Mutating a nanobody against a Prolixibacter barrel protein

The target is the stress responsive alpha/beta barrel protein from Prolixibacter.

Target sequence: MINHTVLFKMKDFDSSSAKKEAIEKLTAALLNLKNEISELKHIEVNQHYTLDAPSFDICLVTHFENIDDLDVYRVHPEHLKVIDLVKELTTERAAVDFNF

Starting nanobody, numbered sequentially along the chain: QVQLQESGGGLVMTGGSLRLSCAVSGRTVSDYNMAWFRQAPGKEREFVSGMYSRSGISYSADSVKDRFTISRDKTKNTVYLQMNSLKPEDTAVYYCAAESGSAMDALHFEKDMDYWGQGTQVTVSS

This is the structural model for those sequences.
């Protein structure tokens, strides 16, 4: 199987409340992908235990049967909408793909 | 040390077709996510079409999705953009771009591209 793990760093927000709302919005959008995309076999979205994270704020873990299914997920219209939200709300991204 | 060289641009009439080529040298085309971008005069560079390296799965911008198709030939180490039903609004410099991260979530962000070609001019006349 393929593990696709992604870290996001949120942009600066005017307040802690605004940052928390942005994290919750992005988390909900990411988790909803499981409902829309059959190739997505597992999803976890977790946030750093404080809002003032020193580096990254969000960890996304996704599972796919193979690389073809991962790329079907990547081009899925619902995923592309979430990626546009990611670009709106985040400033940095890091990712790793590995077999398990 | 990958290098990208576009070719196949030129002048074409509205409704015509062109096929752009992007020759990849120094490395194997299958090692990269590949994309085509374009820049019209006075506009920002925009995504046209992209293809993931290992799967060959692709997608295109909504404005061209029924008319343009990205493909590759591993034997020739080349990526293509087949452009059909061309319109004057398709007039632009077309760029081939490459990105080496298999972990990329989308291909339509020019900031994420590591390598760029020099561009090839496409002019669509009435």
């Amino acid at each position: 199987m393929i593990n696709h793990t992604v870290l996001f760093k949120m942009k600066d927000f005017d307040s802690s409340s605004a940052k928390k709302e942005a994290i919750e919005k992005l988390t909900a959008a990411l988790l909803n992908l499981k409902n829309e995309i059959s190739e997505l076999k597992h999803i976890e979205v977790n946030q750093h235990y404080t809002l003032d994270a020193p580096s990254f704020d969000i960890c996304l873990v996704t599972h796919f049967e193979n690389i073809d299914d991962l790329d079907v997920y990547r081009v899925h219209p619902e995923h592309l909408k979430v990626i546009d939200l990611v670009k709106e709300l985040t400033t940095e991204r890091a990712a790793v793909d590995f077999n398990f | 040390q990958v290098q990208l060289q576009e070719s196949g641009g030129g002048l074409v009439m509205t409704g015509g077709s062109l096929r752009l080529s992007c020759a990849v040298s120094g490395r194997t085309v299958s090692d990269y996510n590949m994309a085509w971008f374009r820049q019209a005069p006075g506009k920002e560079r925009e995504f046209v079409s992209g293809m993931y390296s290992r799967s060959g799965i692709s997608y295109s911008a909504d404005s061209v999705k029924d008319r343009f198709t990205i493909s590759r030939d591993k034997t020739k180490n080349t990526v293509y953009l087949q452009m059909n039903s061309l319109k004057p609004e398709d007039t632009a410099v077309y760029y081939c771009a490459a990105e080496s991260g298999s972990a990329m979530d989308a291909l339509h962000f020019e900031k994420d591209m590591d390598y760029w070609g020099q561009g090839t001019q496409v002019t669509v006349s009435s």

All structures and binding changes here are computed rather than measured, with each outcome reflecting how a structure prediction model scores the variant's interface.

The first step changes the nanobody from S to G at position 53 in CDR2, and from A to T at 103 and M to I at 104 in CDR3. The variant outperforms the start in silico. T103 keeps alanine's packing against target A95 and adds backbone hydrogen bonds to target R74 and R93. I104 retains methionine's backbone bond to R74, and position 53 has no stable contact in either form. The new bonds plausibly anchor CDR3, though no mutation is tested alone. All three carry forward into the incumbent, the best design so far.

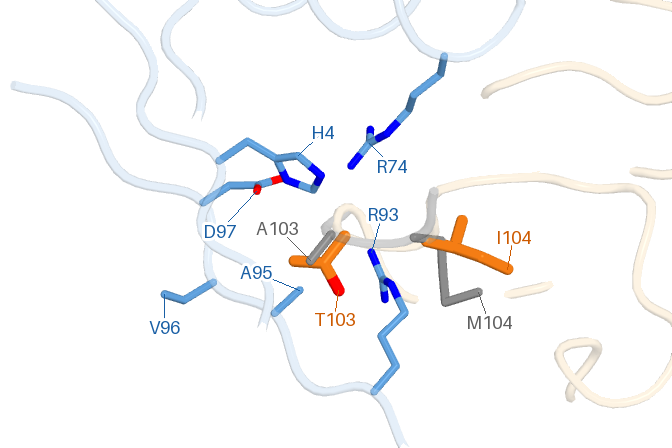
A to T at 103 and M to I at 104 near target R74, R93 and A95, with old side chains gray, new ones orange and target residues blue. Only one of the repeated predictions is pictured each time, with dashes for its possible hydrogen bonds; a bond that most other predictions lack is treated as absent in the text.

Next comes S to T at position 55 in CDR2, and computed binding goes down. The serine lies against target D71 and hydrogen bonds to it. Threonine keeps a hydroxyl but adds a methyl group, which may crowd this close approach to a helix. The model cannot place the variant reliably, so its contacts are unknown.

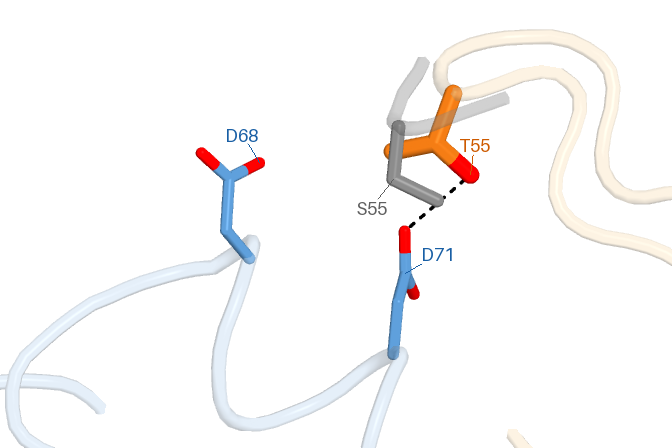
S to T at position 55, beside target D68 and D71.

Changing S to N at position 55 is predicted to be strongly deleterious. Asparagine could also donate a hydrogen bond to target D71, but its donor sits farther from the backbone. No dependable complex emerges, leaving only the inference that serine's short reach matters as well as its polarity.

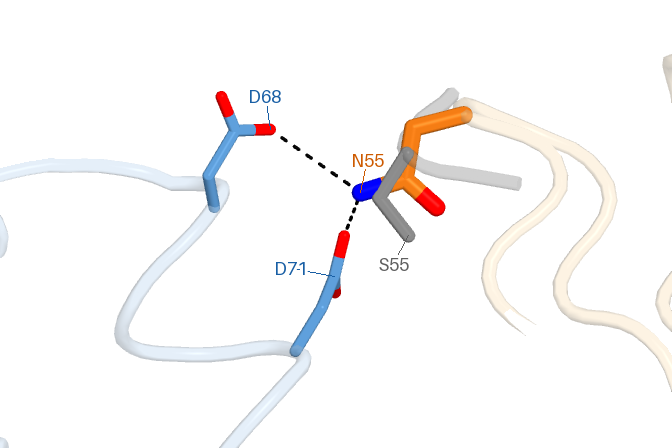
S to N at position 55, with target D68 and D71.

The following step pairs Y to F at position 59 in CDR2 with D to A at 112 in CDR3. It is far inferior by the score. In the incumbent, Y59 rests on target V75 and L80, while D112 forms a salt bridge with target K87. Phenylalanine preserves the ring, whereas alanine removes the charge, making the salt bridge a natural suspect. The variant's geometry is uncertain, however, and the missing tyrosine hydroxyl could also matter.

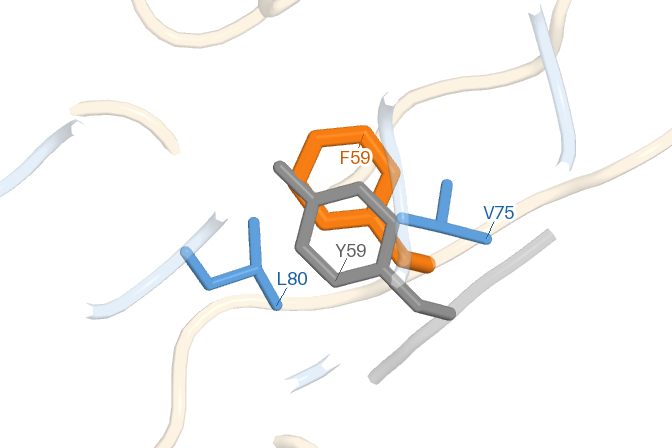
Y to F at position 59, near target V75 and L80.

Together, Y to L at position 52 in CDR2 and F to R at 109 in CDR3 are predicted to destabilize the complex. Y52 lies across target D71, R74 and V75, and F109 covers target I83 and K87. Aromatic rings suit such surfaces, which combine hydrophobic residues with the carbon stems of charged ones. Leucine offers less area, and arginine brings positive charge toward a lysine. Either could hurt, but the modelled arrangement is too doubtful to tell.

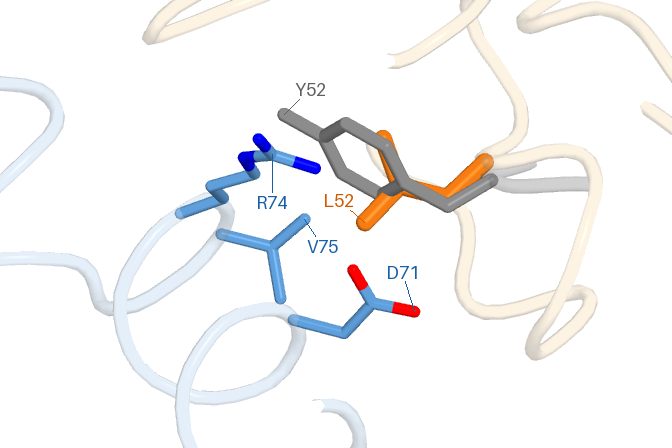
Y to L at position 52, with target D71, R74 and V75.

With S to F at position 58 in CDR2, the nanobody underperforms the incumbent in silico. The serine only grazes target V75, and the variant has no trustworthy placement, so the contacts do not explain the decline.

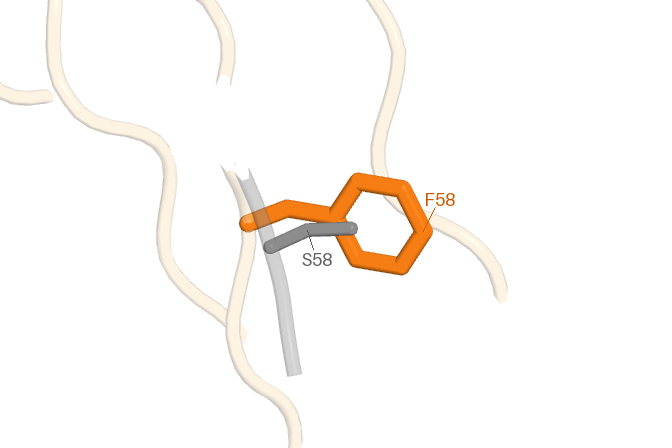
S to F at position 58, with no target residue close enough to draw.

The next mutations, both in CDR3, are T to S at position 103 and D to W at 105. Computed binding falls. The incumbent's D105 hydrogen bonds to target H4, forms salt bridges with target R74 and R93, and packs against I83 and R93. Tryptophan is bulky and cannot pair with those charges, while serine could in principle keep the backbone bonds of T103. This points toward position 105, although no reliable structure confirms it.

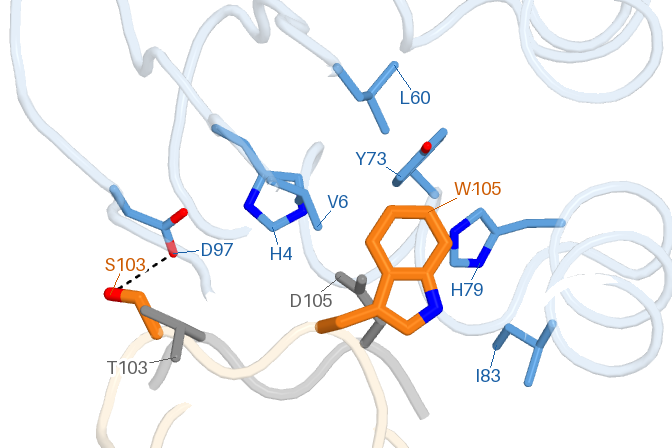
D to W at 105 and T to S at 103, with target residues including H4, H79, I83 and D97.

Another step combines Y to S at position 52, I to Q at 57 and S to N at 102. It underperforms by a wide margin in silico. I57 in CDR2 normally sits on target D71, V72 and V75, sharing a helix face with Y52, whereas S102 in CDR3 only brushes target R74 and D97. Making both packing residues polar probably weakens the cover over the valines. The model settles on no clear binding mode, and the three effects cannot be separated.

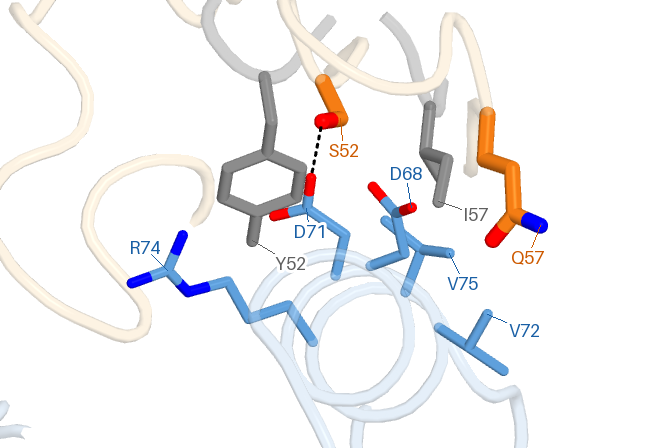
I to Q at 57 and Y to S at 52, near target D71, V72, R74 and V75.

Mutating S to Y at position 55 sends computed binding sharply down. A large ring replaces the small group that bonds to target D71, and the variant cannot be positioned with confidence. Threonine, asparagine and tyrosine can all donate hydrogen bonds, yet all are larger than serine and all lose, suggesting that space here is limited.

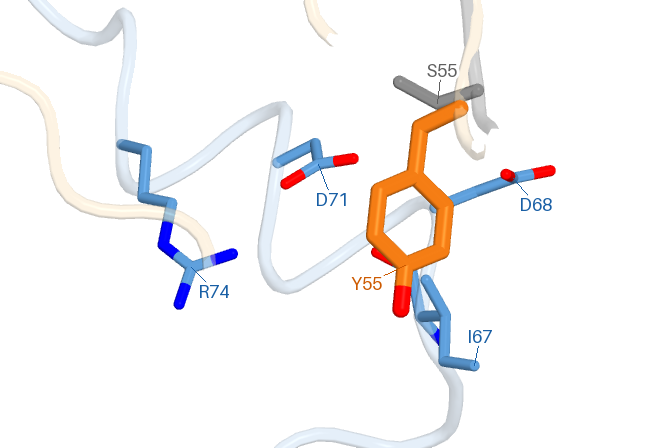
S to Y at position 55, laid onto the earlier design's pose beside target I67, D68, D71 and R74.

The next variant carries Y to I at position 52, Y to S at 59 and S to Y at 102. It is inferior by the score. The nanobody shifts on the target: I52 still meets target D71 and V75 but loses R74, and S59 gives up target L80 while touching V75 and hydrogen bonding to its backbone. Y102 finds no lasting partner. Binder R54 gains a salt bridge with target D71, but T103 leaves target A95 and I104 loses its backbone bond to target R74. The new polar contacts apparently do not repay these losses.

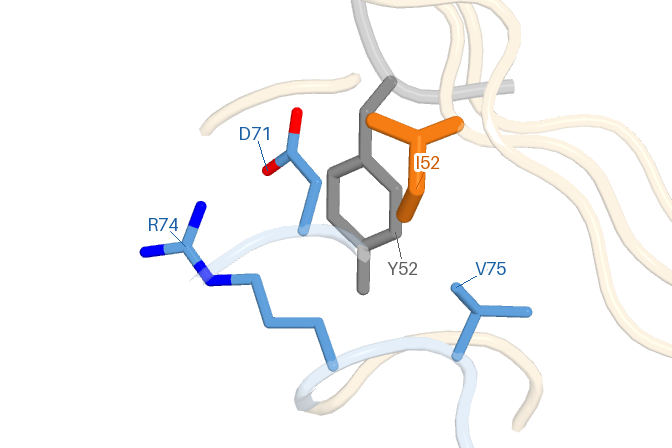
Y to I at position 52, with target D71, R74 and V75.

Combining Y to G at position 52, S to N at 55 and I to V at 104 is predicted to destabilize the complex greatly. Glycine removes the ring that covers target D71, R74 and V75, and N55 has already fared badly alone. Valine could retain the backbone bond from 104 to target R74, but the structure is too uncertain to judge its part.

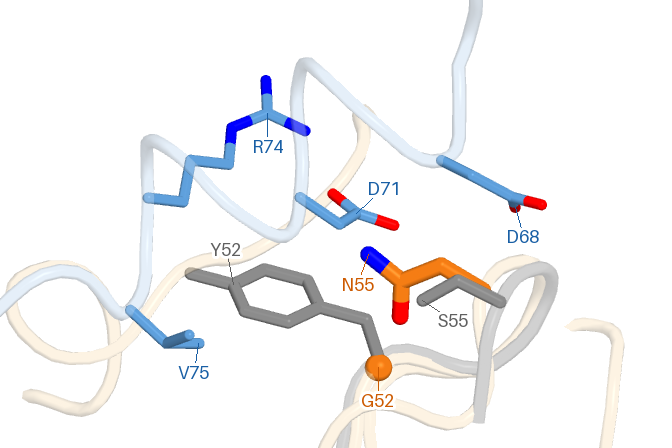
S to N at 55 and Y to G at 52, laid onto the earlier design's pose near target D68, D71, R74 and V75.

Next is S to G at position 102, and computed binding goes up substantially. Glycine, like serine, only skims target R74 and D97, so its own contacts do not explain the gain. Nearby, however, binder D105 now also packs against target H79. Glycine's small size and backbone freedom may let CDR3 settle more closely. This variant becomes the incumbent.

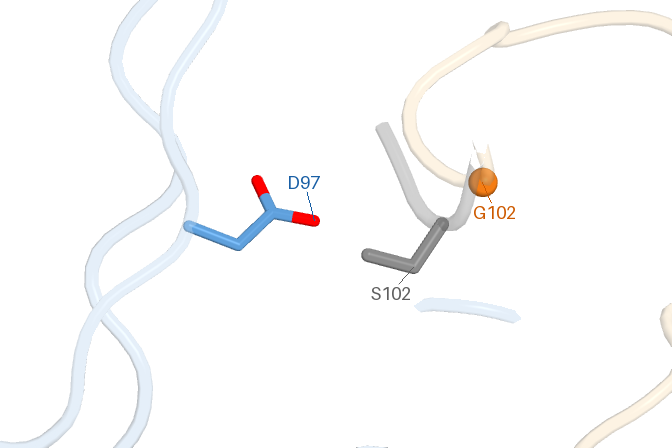
S to G at position 102, near target D97.

On that background, A to I at position 106 in CDR3 is predicted to be highly deleterious. Alanine makes only glancing contact with target L80 and I83, which might seem to invite a larger hydrophobic group. The isoleucine variant yields no credible placement, though, and a reasonable inference is that a branched side chain does not fit beside this helix.

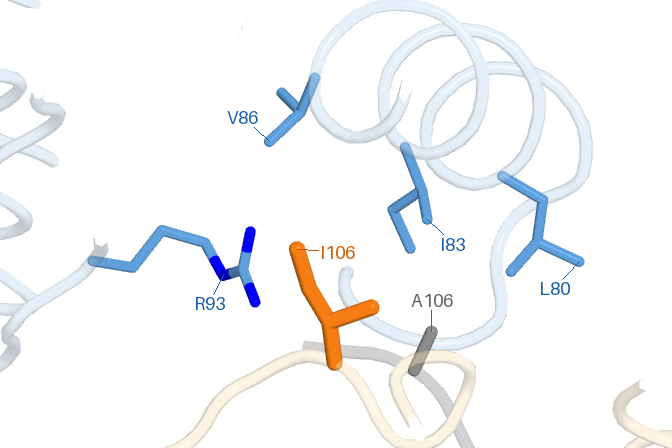
A to I at position 106, with target L80, I83, V86 and R93.

The following step makes Y to F at position 52 and T to G at 103, and is far inferior by the score. F52 keeps target R74 and V75 but loses D71, while binder S55 and I57 lose the packing on target D68 that they have in the incumbent. G103 retains the backbone bond to target R93 but neither the bond to R74 nor the contact with A95. Both loops give up contacts, so either mutation may be responsible.

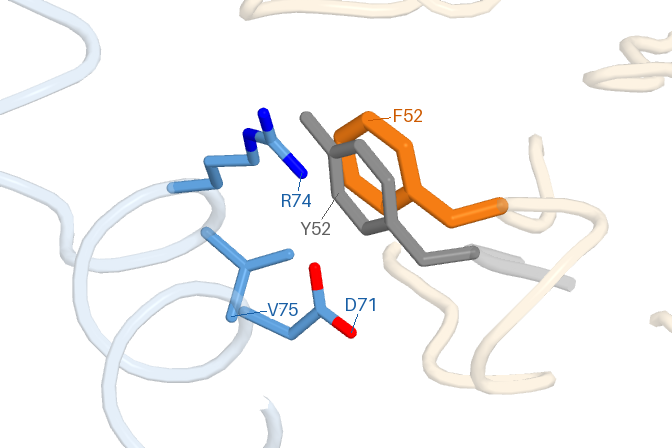
Y to F at position 52, beside target D71, R74 and V75.

With T to N at position 103 and D to S at 105, computed binding drops steeply. N103 looks well connected, with hydrogen bonds to target R74 and D97, a backbone bond to R93 and packing on A95. S105 touches target I83 and R93 but lacks aspartate's salt bridges and its bond to target H4. Binder I104 also loses its backbone bond to target R74. As with tryptophan at 105, the likely cost is removing a negative charge from between the arginines.

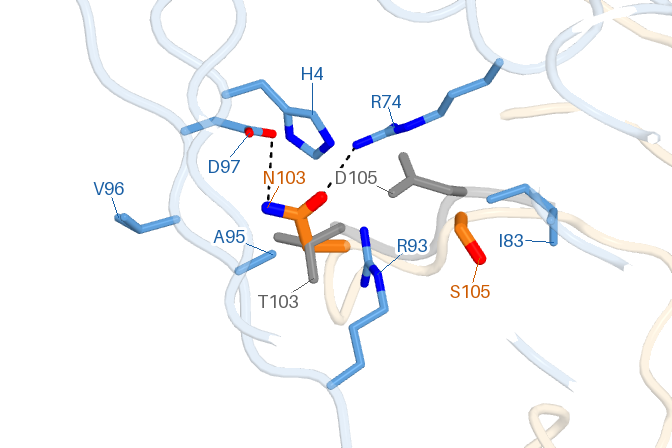
D to S at 105 and T to N at 103, with target residues including H4, R74, R93 and D97.

A variant with Y to H at position 52 greatly underperforms in silico. Histidine is aromatic, but it is smaller and more polar, and may cover target D71, R74 and V75 poorly. Its actual contacts cannot be read from the uncertain model. Because this mutation stands alone, it gives the most direct evidence that the score depends on Y52.

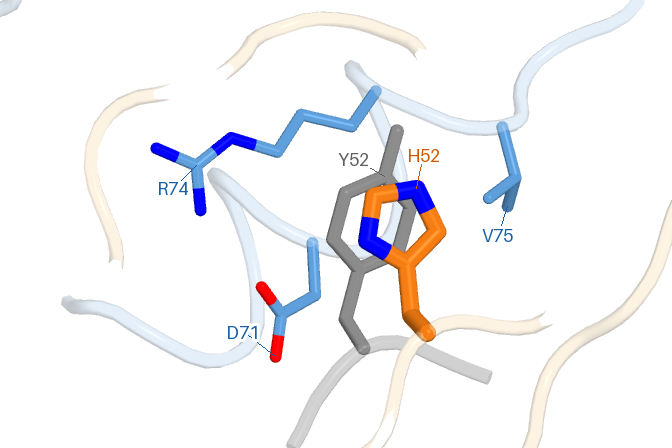
Y to H at position 52, near target D71, R74 and V75.

Changing H to A at position 108 in CDR3 is predicted to be strongly destabilizing. Histidine hydrogen bonds to target D84, whereas alanine has no side-chain donor and merely grazes target K87. Elsewhere, binder S55 and I57 lose target D68, and D105 loses target I83. Binder G102 gains a backbone bond to target R74 and A106 gains packing on I83, evidently too little to compensate. The histidine's bond may help seat the whole interface.

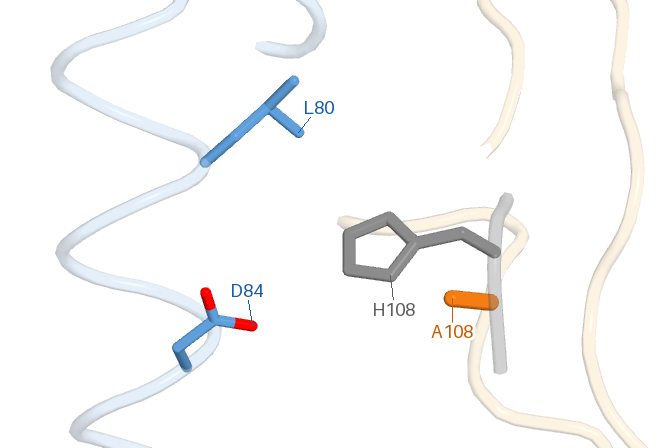
H to A at position 108, with target L80 and D84.

The next step joins R to Q at position 54 with S to F at 58, both in CDR2. The pair is superior by the score and is kept. R54 has no persistent target contact in the incumbent, Q54 just reaches target I67, and F58 brushes target V75 as serine does. These marginal contacts do not explain the gain. F58 loses when tried alone on an earlier incumbent, so Q54 may supply the benefit, or the effect of F58 may depend on Q54 or G102.

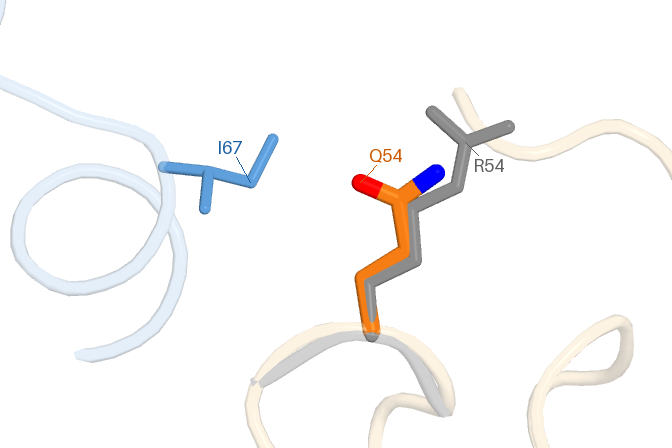
R to Q at position 54, beside target I67.

This incumbent is the best design overall. It carries G53, Q54, F58, G102, T103 and I104, far outperforms the start in silico, and has a confidently predicted interface.

Final sequence: QVQLQESGGGLVMTGGSLRLSCAVSGRTVSDYNMAWFRQAPGKEREFVSGMYGQSGIFYSADSVKDRFTISRDKTKNTVYLQMNSLKPEDTAVYYCAAESGGTIDALHFEKDMDYWGQGTQVTVSS

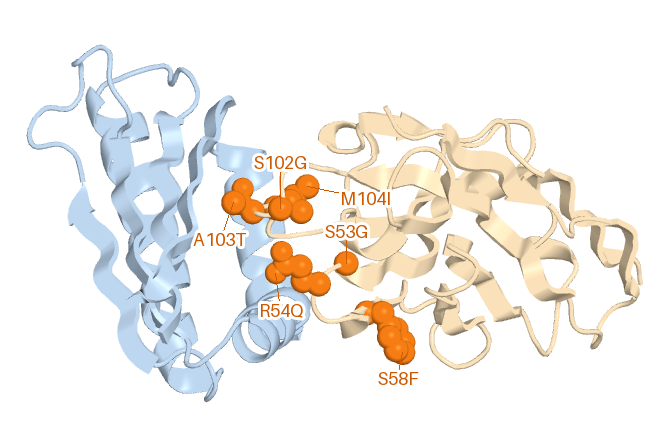
The final complex, with the target pale blue, the binder pale orange and side chains that differ from the start as orange spheres.

Against this target, the predictions favor a binder that combines close packing from CDR2 with polar anchors in CDR3. In CDR2, that means tyrosine at 52 over target D71, R74 and V75, a small serine at 55 bonding to D71, and hydrophobic surface from I57 and Y59 over target V72, V75 and L80. In CDR3, they favor glycine at 102, backbone bonds from T103 and I104 to the target's arginines, and aspartate at 105 among target H4, R74 and R93. Position 106 is best left small, while H108 bonds to target D84, F109 covers target I83 and K87, and D112 pairs with K87. Single mutations support the preferences at 52, 55, 102, 106 and 108, and the others rest on contacts and combined mutations. The predictions disfavor added bulk at 55 or 106, replacing the tyrosine at 52, and removing the charged or hydrogen-bonding groups at 105, 108 and probably 112.